Minibinder variants against a Leptospira DUF349 domain-containing protein

The target was a DUF349 domain-containing protein from Leptospira.

Target sequence: MRESQRRKEALKLVNPKLSTKEEEKLFQERIETFWKAFQEMSSSEKRKEVNRLFSTFNKYQKRMKRLLFEWKDLFEKEQEIRKQLRTIGERMGGNRRV

Starting binder sequence: MSEEERIRRIKETFEAMIRESFIAEALIARGEYIRKNFGLVPPDEIFAVAAAFYASMDRNEQLEAKLRELMAM

Predicted starting complex, target first:
């Protein structure tokens, strides 16, 4: 079913527990590697590493906000184009969809 | 809170943050696909991904605040 499939895909985007077994294994290996290295860092090195993680999240947030803005802009342009095409269809003697 | 408990909570927070980074990368990749294929992607999918963006940004903010608090102790 198209609606059911779309919902499943959206759930995958927000729930990584639906990831493959191999993806989960790679995640756990990454956590173990990071944690072992982190524990051996000095206080200064730990602070620097935490700041790098914060910087990564800031990059993601900026990218997400930019995409949201671009989608809004595209929606507005699409609506204007649809309005123009509807007007052309009416002048050509029919209500034809584009 | 004991130092052992604080360290355990820091590790759990790092695990959550790293997991959130995988989610964010996947969400951004889908968002780039939507931008490139705008008009071919159903609006319901775009709205779902937008909601996921907001949820991801909110979770990231909460995890950052928690880590700052734990590291300050």
């Amino acid at each position: 079913m198209r609606e059911s499939q779309r919902r499943k895909e959206a759930l995958k985007l927000v729930n990584p527990k639906l990831s493959t077994k191999e993806e989960e294994k790679l995640f756990q290996e990454r956590i173990e590697t990071f944690w072992k290295a982190f524990q051996e860092m000095s206080s200064s090195e730990k602070r620097k590493e935490v700041n790098r993680l914060f910087s990564t999240f800031n990059k993601y947030q900026k990218r997400m906000k930019r995409l949201l803005f671009e989608w809004k802009d595209l929606f507005e342009k699409e609506q204007e184009i649809r309005k123009q095409l509807r007007t052309i269809g009416e002048r050509m003697g029919g209500n034809r969809r584009v | 809170m004991s130092e052992e408990e604080r360290i355990r909570r820091i590790k759990e927070t790092f695990e959550a943050m790293i997991r959130e980074s995988f989610i964010a990368e996947a969400l951004i990749a889908r968002g780039e696909y939507i931008r490139k294929n705008f008009g071919l992607v159903p609006p319901d999918e775009i709205f779902a991904v937008a909601a996921a963006f907001y949820a991801s940004m909110d979770r990231n903010e909460q995890l950052e605040a928690k880590l700052r608090e734990l590291m300050a102790m």

All structures and binding effects described here were computed rather than measured, so experiments might show something different.

1. The first variant, R68K, swapped one positive side chain for another near the end of binder helix 2, where the arginine lay against target F54. Predicted binding went down sharply from that of the starting design. The variant could not be placed reliably on the target, so the lysine's contacts were unknown. Because the charge was preserved, the likely loss was arginine's reach and flat guanidinium group, which suit an aromatic ring. The starting sequence remained the working design.

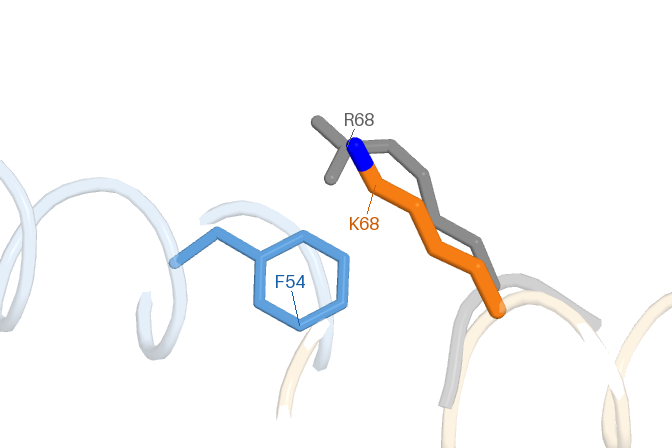
R68K beside target F54, with the old side chain in gray, the new one in orange and the target residue in blue. Dashes in these pictures mark polar contacts in a single prediction; the text goes by what most predictions agree on, which may be fewer bonds.

2. E20F put an aromatic ring on binder helix 1 in place of a glutamate that only grazed target F57. With this mutation built in, the binder was predicted to be a far looser partner, and it was set aside. No dependable binding mode emerged. The rigid ring may have crowded F57, which binder M17, N60 and E64 already contacted.

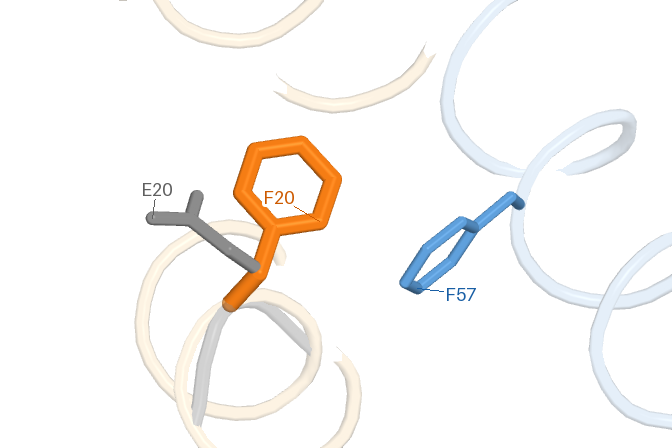
E20F near target F57, with the variant superimposed on the earlier design's pose.

3. M57G removed a side chain on binder helix 2 that rested against target Q61, M64 and K65. As modeled, it severely impaired binding and was dropped. The resulting complex was too uncertain to interpret. Glycine probably cost both the methionine's packing and some stability of the helix, although this variant could not separate the two effects.

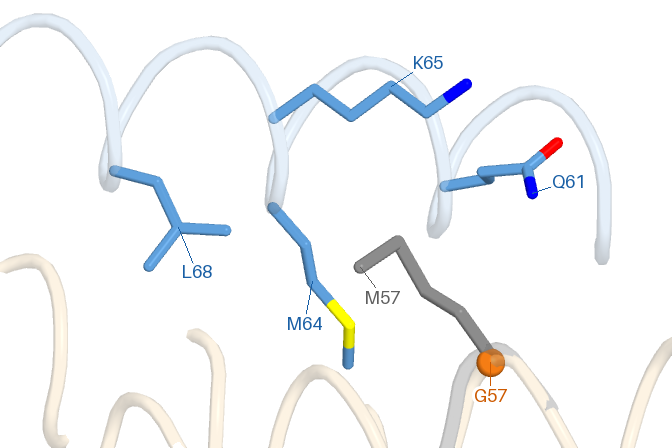
M57G overlaid on the earlier design's pose, with target Q61, M64, K65 and L68.

4. E61N replaced a glutamate on binder helix 2 that had no consistent contact with the target. Relative to the working design, the variant was predicted to bind better. The asparagine formed a hydrogen bond to target Q61, and farther away, binder F38 in the loop picked up packing against target W71. The shorter, neutral amide was presumably better placed to pair with the glutamine. E61N was carried forward into the working design.

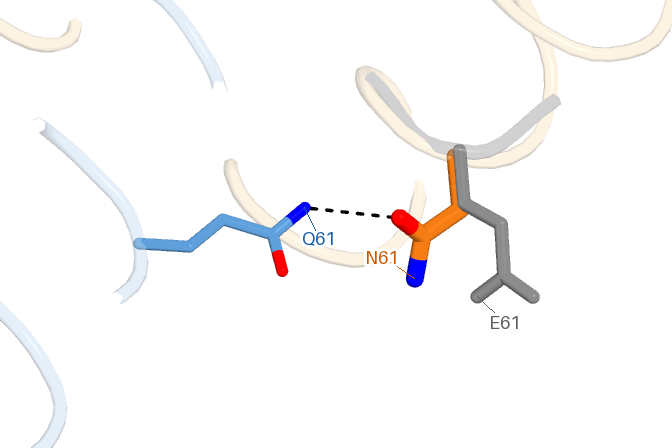
E61N on the binder, shown with target Q61.

5. E15Y changed a glutamate on binder helix 1 that, in the working design, lay against target F27 and I31. With the binder carrying tyrosine here, computed affinity held roughly steady. The ring packed against I31 but not F27, so the extra aromatic surface apparently found nothing more to cover. The working design kept E15.

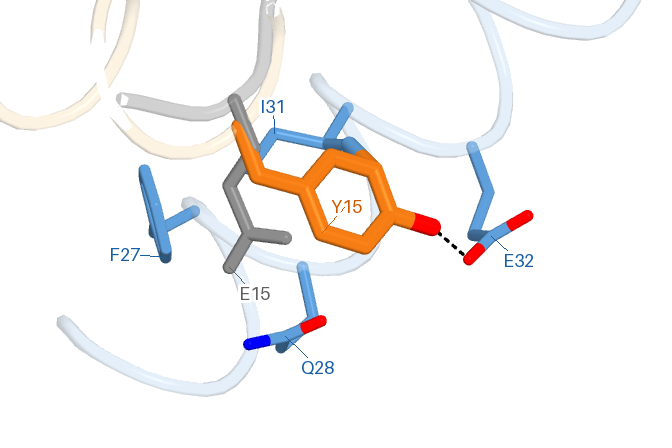
E15Y with target F27, Q28, I31 and E32.

6. I28W enlarged a residue on binder helix 1 that sat among target Y60, R63 and M64. Predicted binding dropped steeply, and the isoleucine stayed. There was no trustworthy pose from which to read new contacts. The simplest inference was that the indole was too bulky for a space bounded by those target side chains.

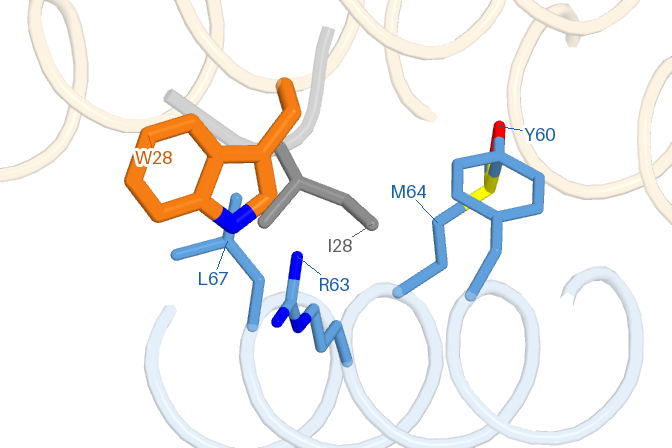
I28W with target Y60, R63, M64 and L67.

7. I34M exchanged a branched side chain for a flexible one late in binder helix 1, where the isoleucine touched target W71. In the model, this appeared to leave binding essentially unaffected. Methionine still met W71. Binder P43, I46 and F47 gained packing against target F75, while binder F22 lost target R30 and binder F38 lost W71. These shifts may have offset one another, and the mutation was not kept.

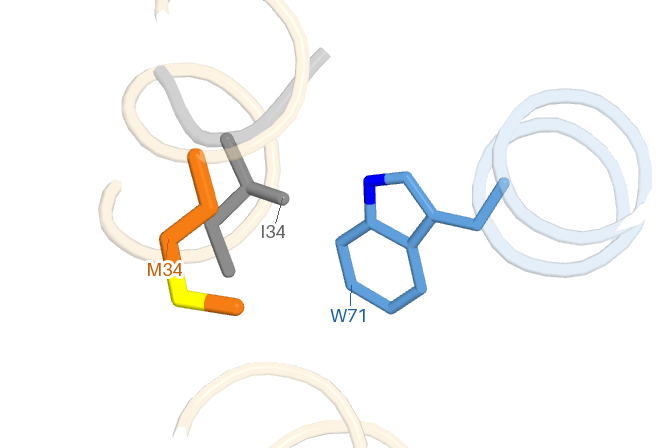
I34M beside target W71.

8. N60Q added a methylene to an amide side chain on binder helix 2 that rested on target F57. Compared with the working design, the variant was expected to bind more tightly. The glutamine retained F57 and also reached target Q61, both packing against it and hydrogen bonding to it. Binder E20 and S21 settled against target F57 and Y60, respectively. The added length probably let one side chain serve both an aromatic and a polar neighbor. N60Q joined E61N in the working design.

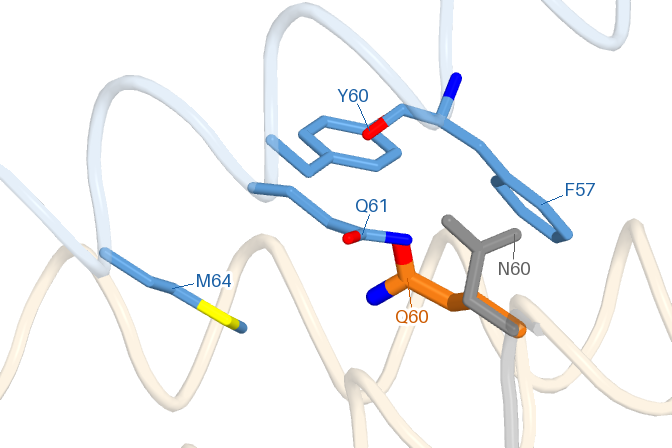
N60Q with target F57, Y60, Q61 and M64.

9. R19L replaced an arginine on binder helix 1 that made a salt bridge to target E24 and leaned on target F27. The prediction was that the target would find this binder a largely unchanged partner. Leucine gave up the salt bridge, kept F27 and touched target R7, while binder Q60 lost its packing against target Q61. Either the ion pair contributed little or the new packing made up for it. R19 was retained.

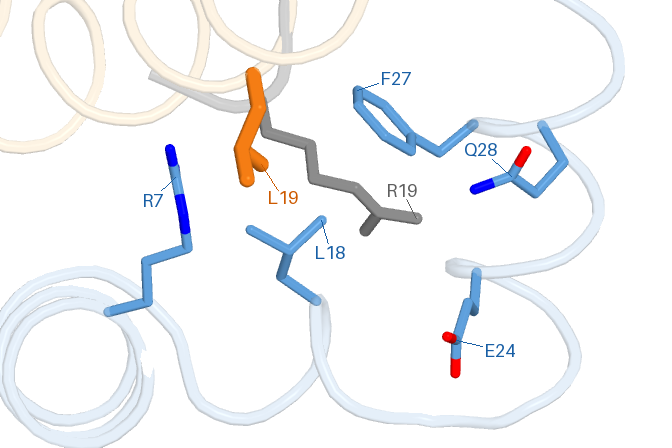
R19L with target R7, L18, E24, F27 and Q28.

10. I28L moved the branch point of the binder side chain lying against target Y60, R63 and M64. Modeled binding was about the same, and the working design kept isoleucine. Leucine contacted the same target residues. Taken with the tryptophan variant, this suggested that the site was more sensitive to bulk than to the exact branching of an aliphatic residue.

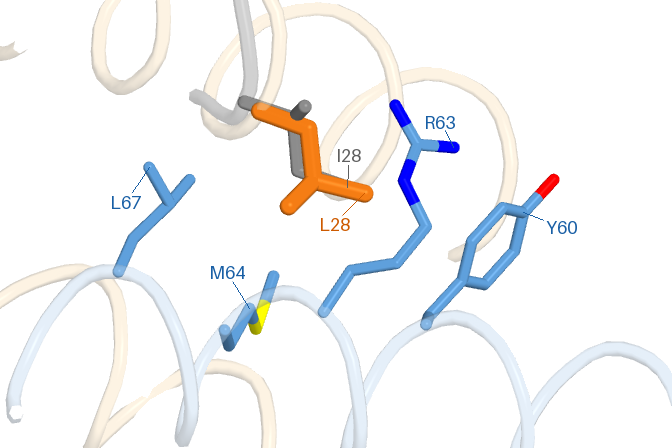
I28L with target Y60, R63, M64 and L67.

11. V49W introduced a large aromatic on binder helix 2, where the valine touched target W71. With tryptophan in place, predicted affinity fell a long way. The new ring lay against target L68 instead, and binder I34 and F53 also lost their hold on W71, while binder F22 left target R30. Gains elsewhere, including binder F22 with target L13 and a backbone hydrogen bond between binder M57 and target Q61, did not compensate. The indole seemed to disrupt the cluster around W71, and V49 stayed.

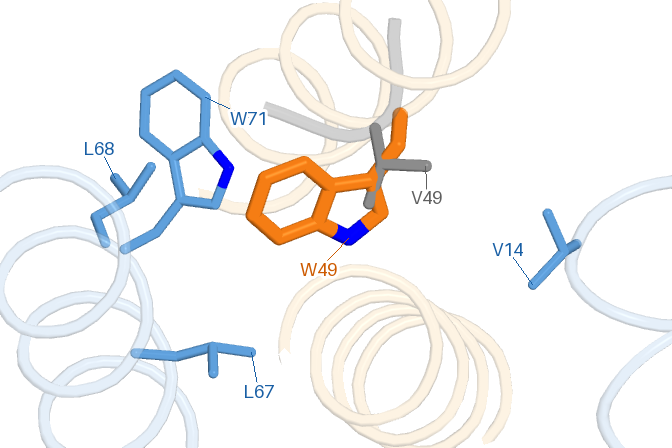
V49W with target V14, L67, L68 and W71.

12. M71R placed a charge near the binder's C terminus, on helix 2, where methionine only brushed target F38 and V50. Predicted binding stayed about where it was. The arginine packed against V50, plausibly through its aliphatic stem, but formed no salt bridge. This position appeared peripheral enough to accept either long side chain, and the mutation was not adopted.

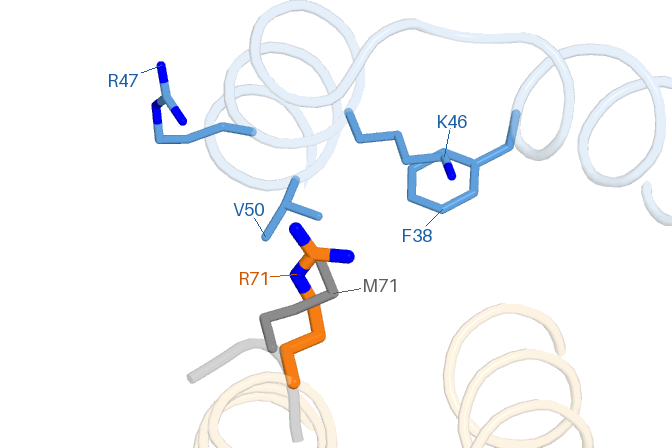
M71R with target F38, K46, R47 and V50.

13. F22D put a small acid on binder helix 1 in place of a ring that lay against target F27 and R30. Once aspartate was built in, the binder was predicted to be a tighter partner. The ring's packing disappeared, and D22 formed a salt bridge with target R30. Pairing with that arginine's charge was apparently worth more than covering it with a hydrophobic group, perhaps because other binder residues still contacted F27. The working design became F22D+N60Q+E61N.

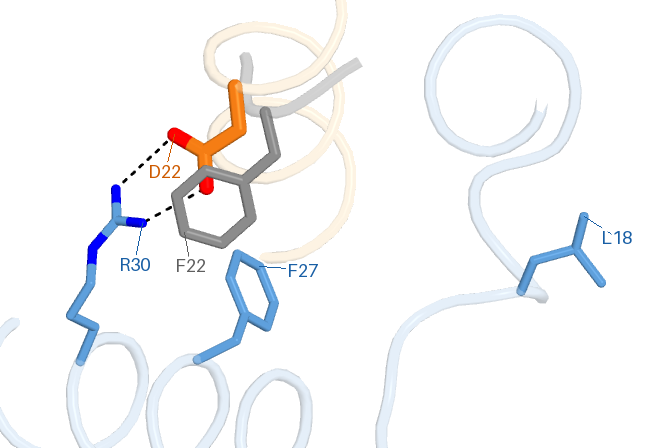
F22D with target L18, F27 and R30.

14. G31L added a side chain to binder helix 1 where the glycine backbone hydrogen bonded to target W71. In the model, the mutation impaired binding. Leucine reached target L67 and L68, but the hydrogen bond was gone, as was the packing of binder I34 on W71, binder S21 on target Y60 and binder A26 on target L13. Although leucine usually suits a helix better, glycine probably allowed a closer approach here. G31 was kept.

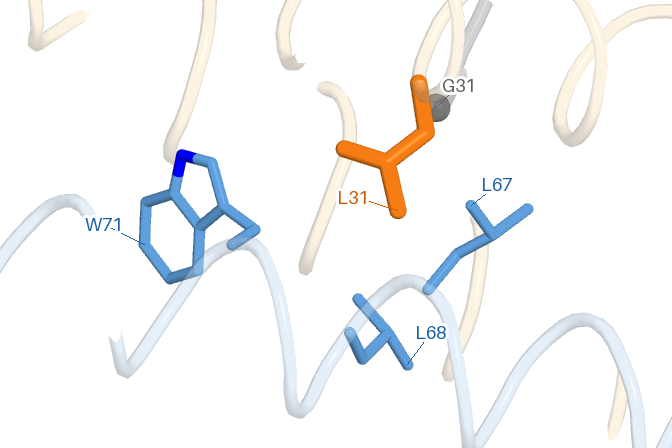
G31L with target L67, L68 and W71.

15. I28L was tried again, now alongside F22D, with the binder's isoleucine still against target Y60, R63 and M64. Relative to the working design, it was predicted to bind about equally well. Leucine preserved those contacts, while binder A50 gained packing against target W71 and binder R35 lost its packing against target E70. The two isomers again looked interchangeable, and I28 remained.

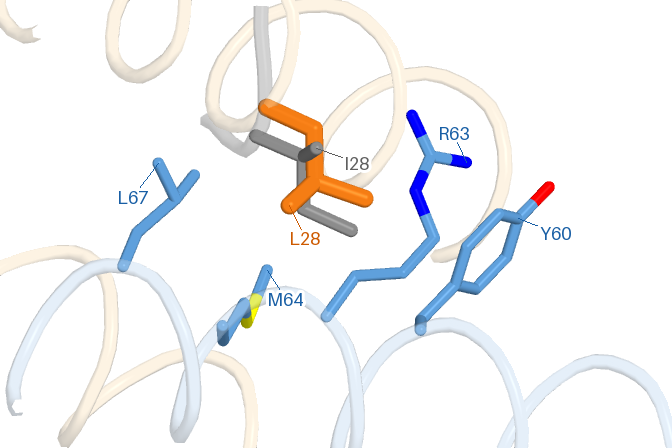
I28L in the F22D-containing binder, with target Y60, R63, M64 and L67.

16. K11I replaced a lysine early in binder helix 1 that formed a salt bridge with target E32 and lay along target W35. When the binder carried isoleucine, its computed affinity fell. It also adopted a different pose, in which I11 merely grazed target F75. Lysine offers a charged tip for an acid and a long stem for an indole, and losing that combination may have freed this end of the helix. The working design kept K11.

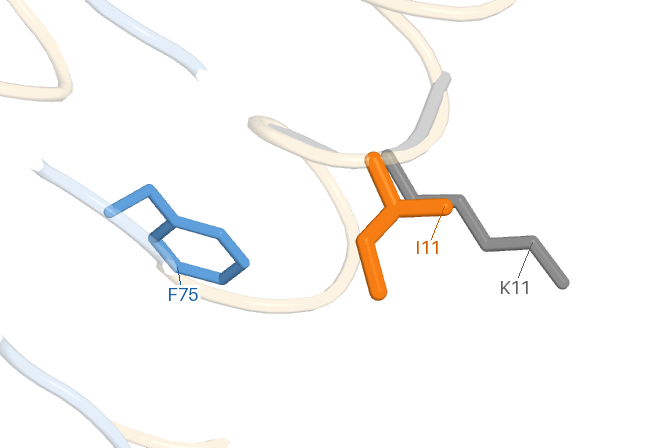
K11I near target F75, with the previous binder superimposed on the new pose.

17. A50M lengthened a residue on binder helix 2 that made only glancing contact with target L68 and W71. Predicted binding hardly moved. Methionine packed against target L68, W71 and K72, and binder F47 gained target F75, while binder R35 lost its packing against target E70. There was evidently room for the longer chain, but the contacts did not explain why filling it brought no clear benefit. A50 was retained.

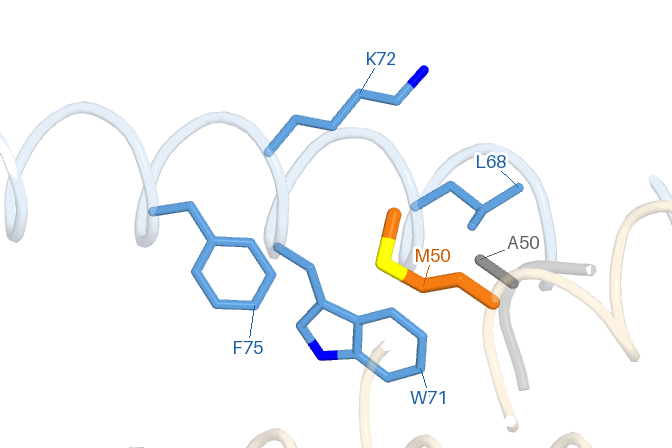
A50M with target L68, W71, K72 and F75.

18. K66E reversed the charge of a residue on binder helix 2 that had no persistent contact with the target. With glutamate there, the binder was expected to be much the same partner. The new side chain did not engage the target either, which probably explained why its charge mattered so little. The mutation was not carried forward.

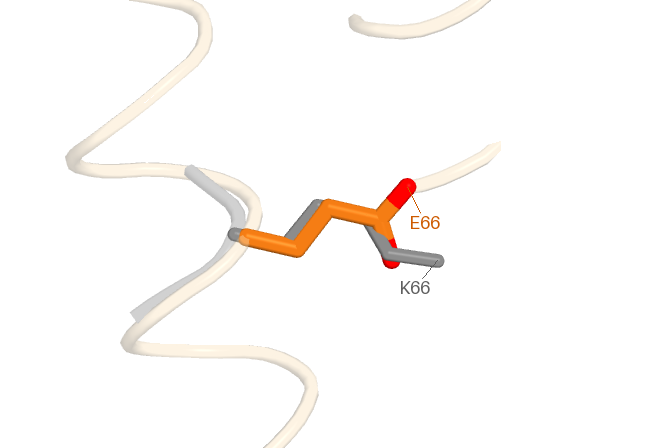
K66E on the binder, with no target residue near enough to be drawn.

The best design overall was variant 13, F22D+N60Q+E61N. It was predicted to bind far better than the starting design, and its interface was modeled with confidence.

Final binder sequence: MSEEERIRRIKETFEAMIRESDIAEALIARGEYIRKNFGLVPPDEIFAVAAAFYASMDRQNQLEAKLRELMAM

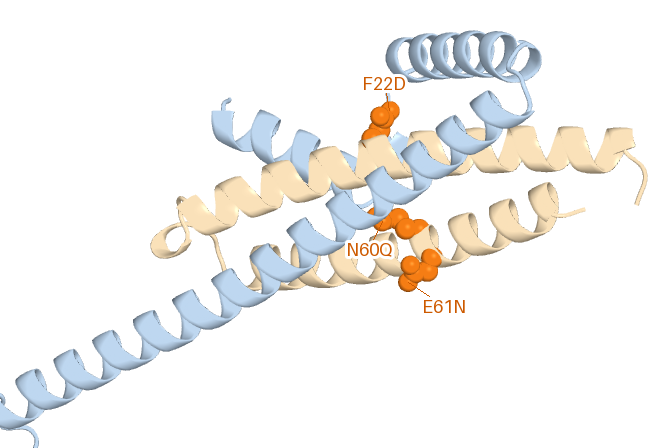
The whole final complex, with the target in pale blue, the binder in pale orange and the side chains that differ from the start as orange spheres.

For this target, the predictions favored a long hydrophobic face spread over both binder helices. At one end, binder F14, M17 and I18 covered a patch that included target F34, W35, F54 and F57. In the middle, binder L27, I28 and M57 gathered around target M64. At the other end, binder I34, F38, I46, V49 and F53 surrounded target W71. Many of these positions were never mutated, so their importance was inferred from contacts alone. Where they were varied, the favored side chains were of moderate size: isoleucine or leucine at 28, isoleucine or methionine at 34, valine at 49 and methionine at 57.

Around that face, the predictions favored polar residues matched to their partners in charge and reach. These were aspartate at binder position 22 for target R30, glutamine at 60 and asparagine at 61 for target Q61, lysine at 11 for target E32 and W35, and arginine at 68 for target F54. Binder positions 15, 19, 50, 66 and 71 each accepted the replacement tried without clear gain.

The predictions argued against large aromatics at binder positions 20, 28 and 49, against leucine in place of G31, and against giving up the side chains of K11, M57 or R68. They favored leaving the hydrophobic fit intact and adding well-placed hydrogen bonds and a salt bridge beside it.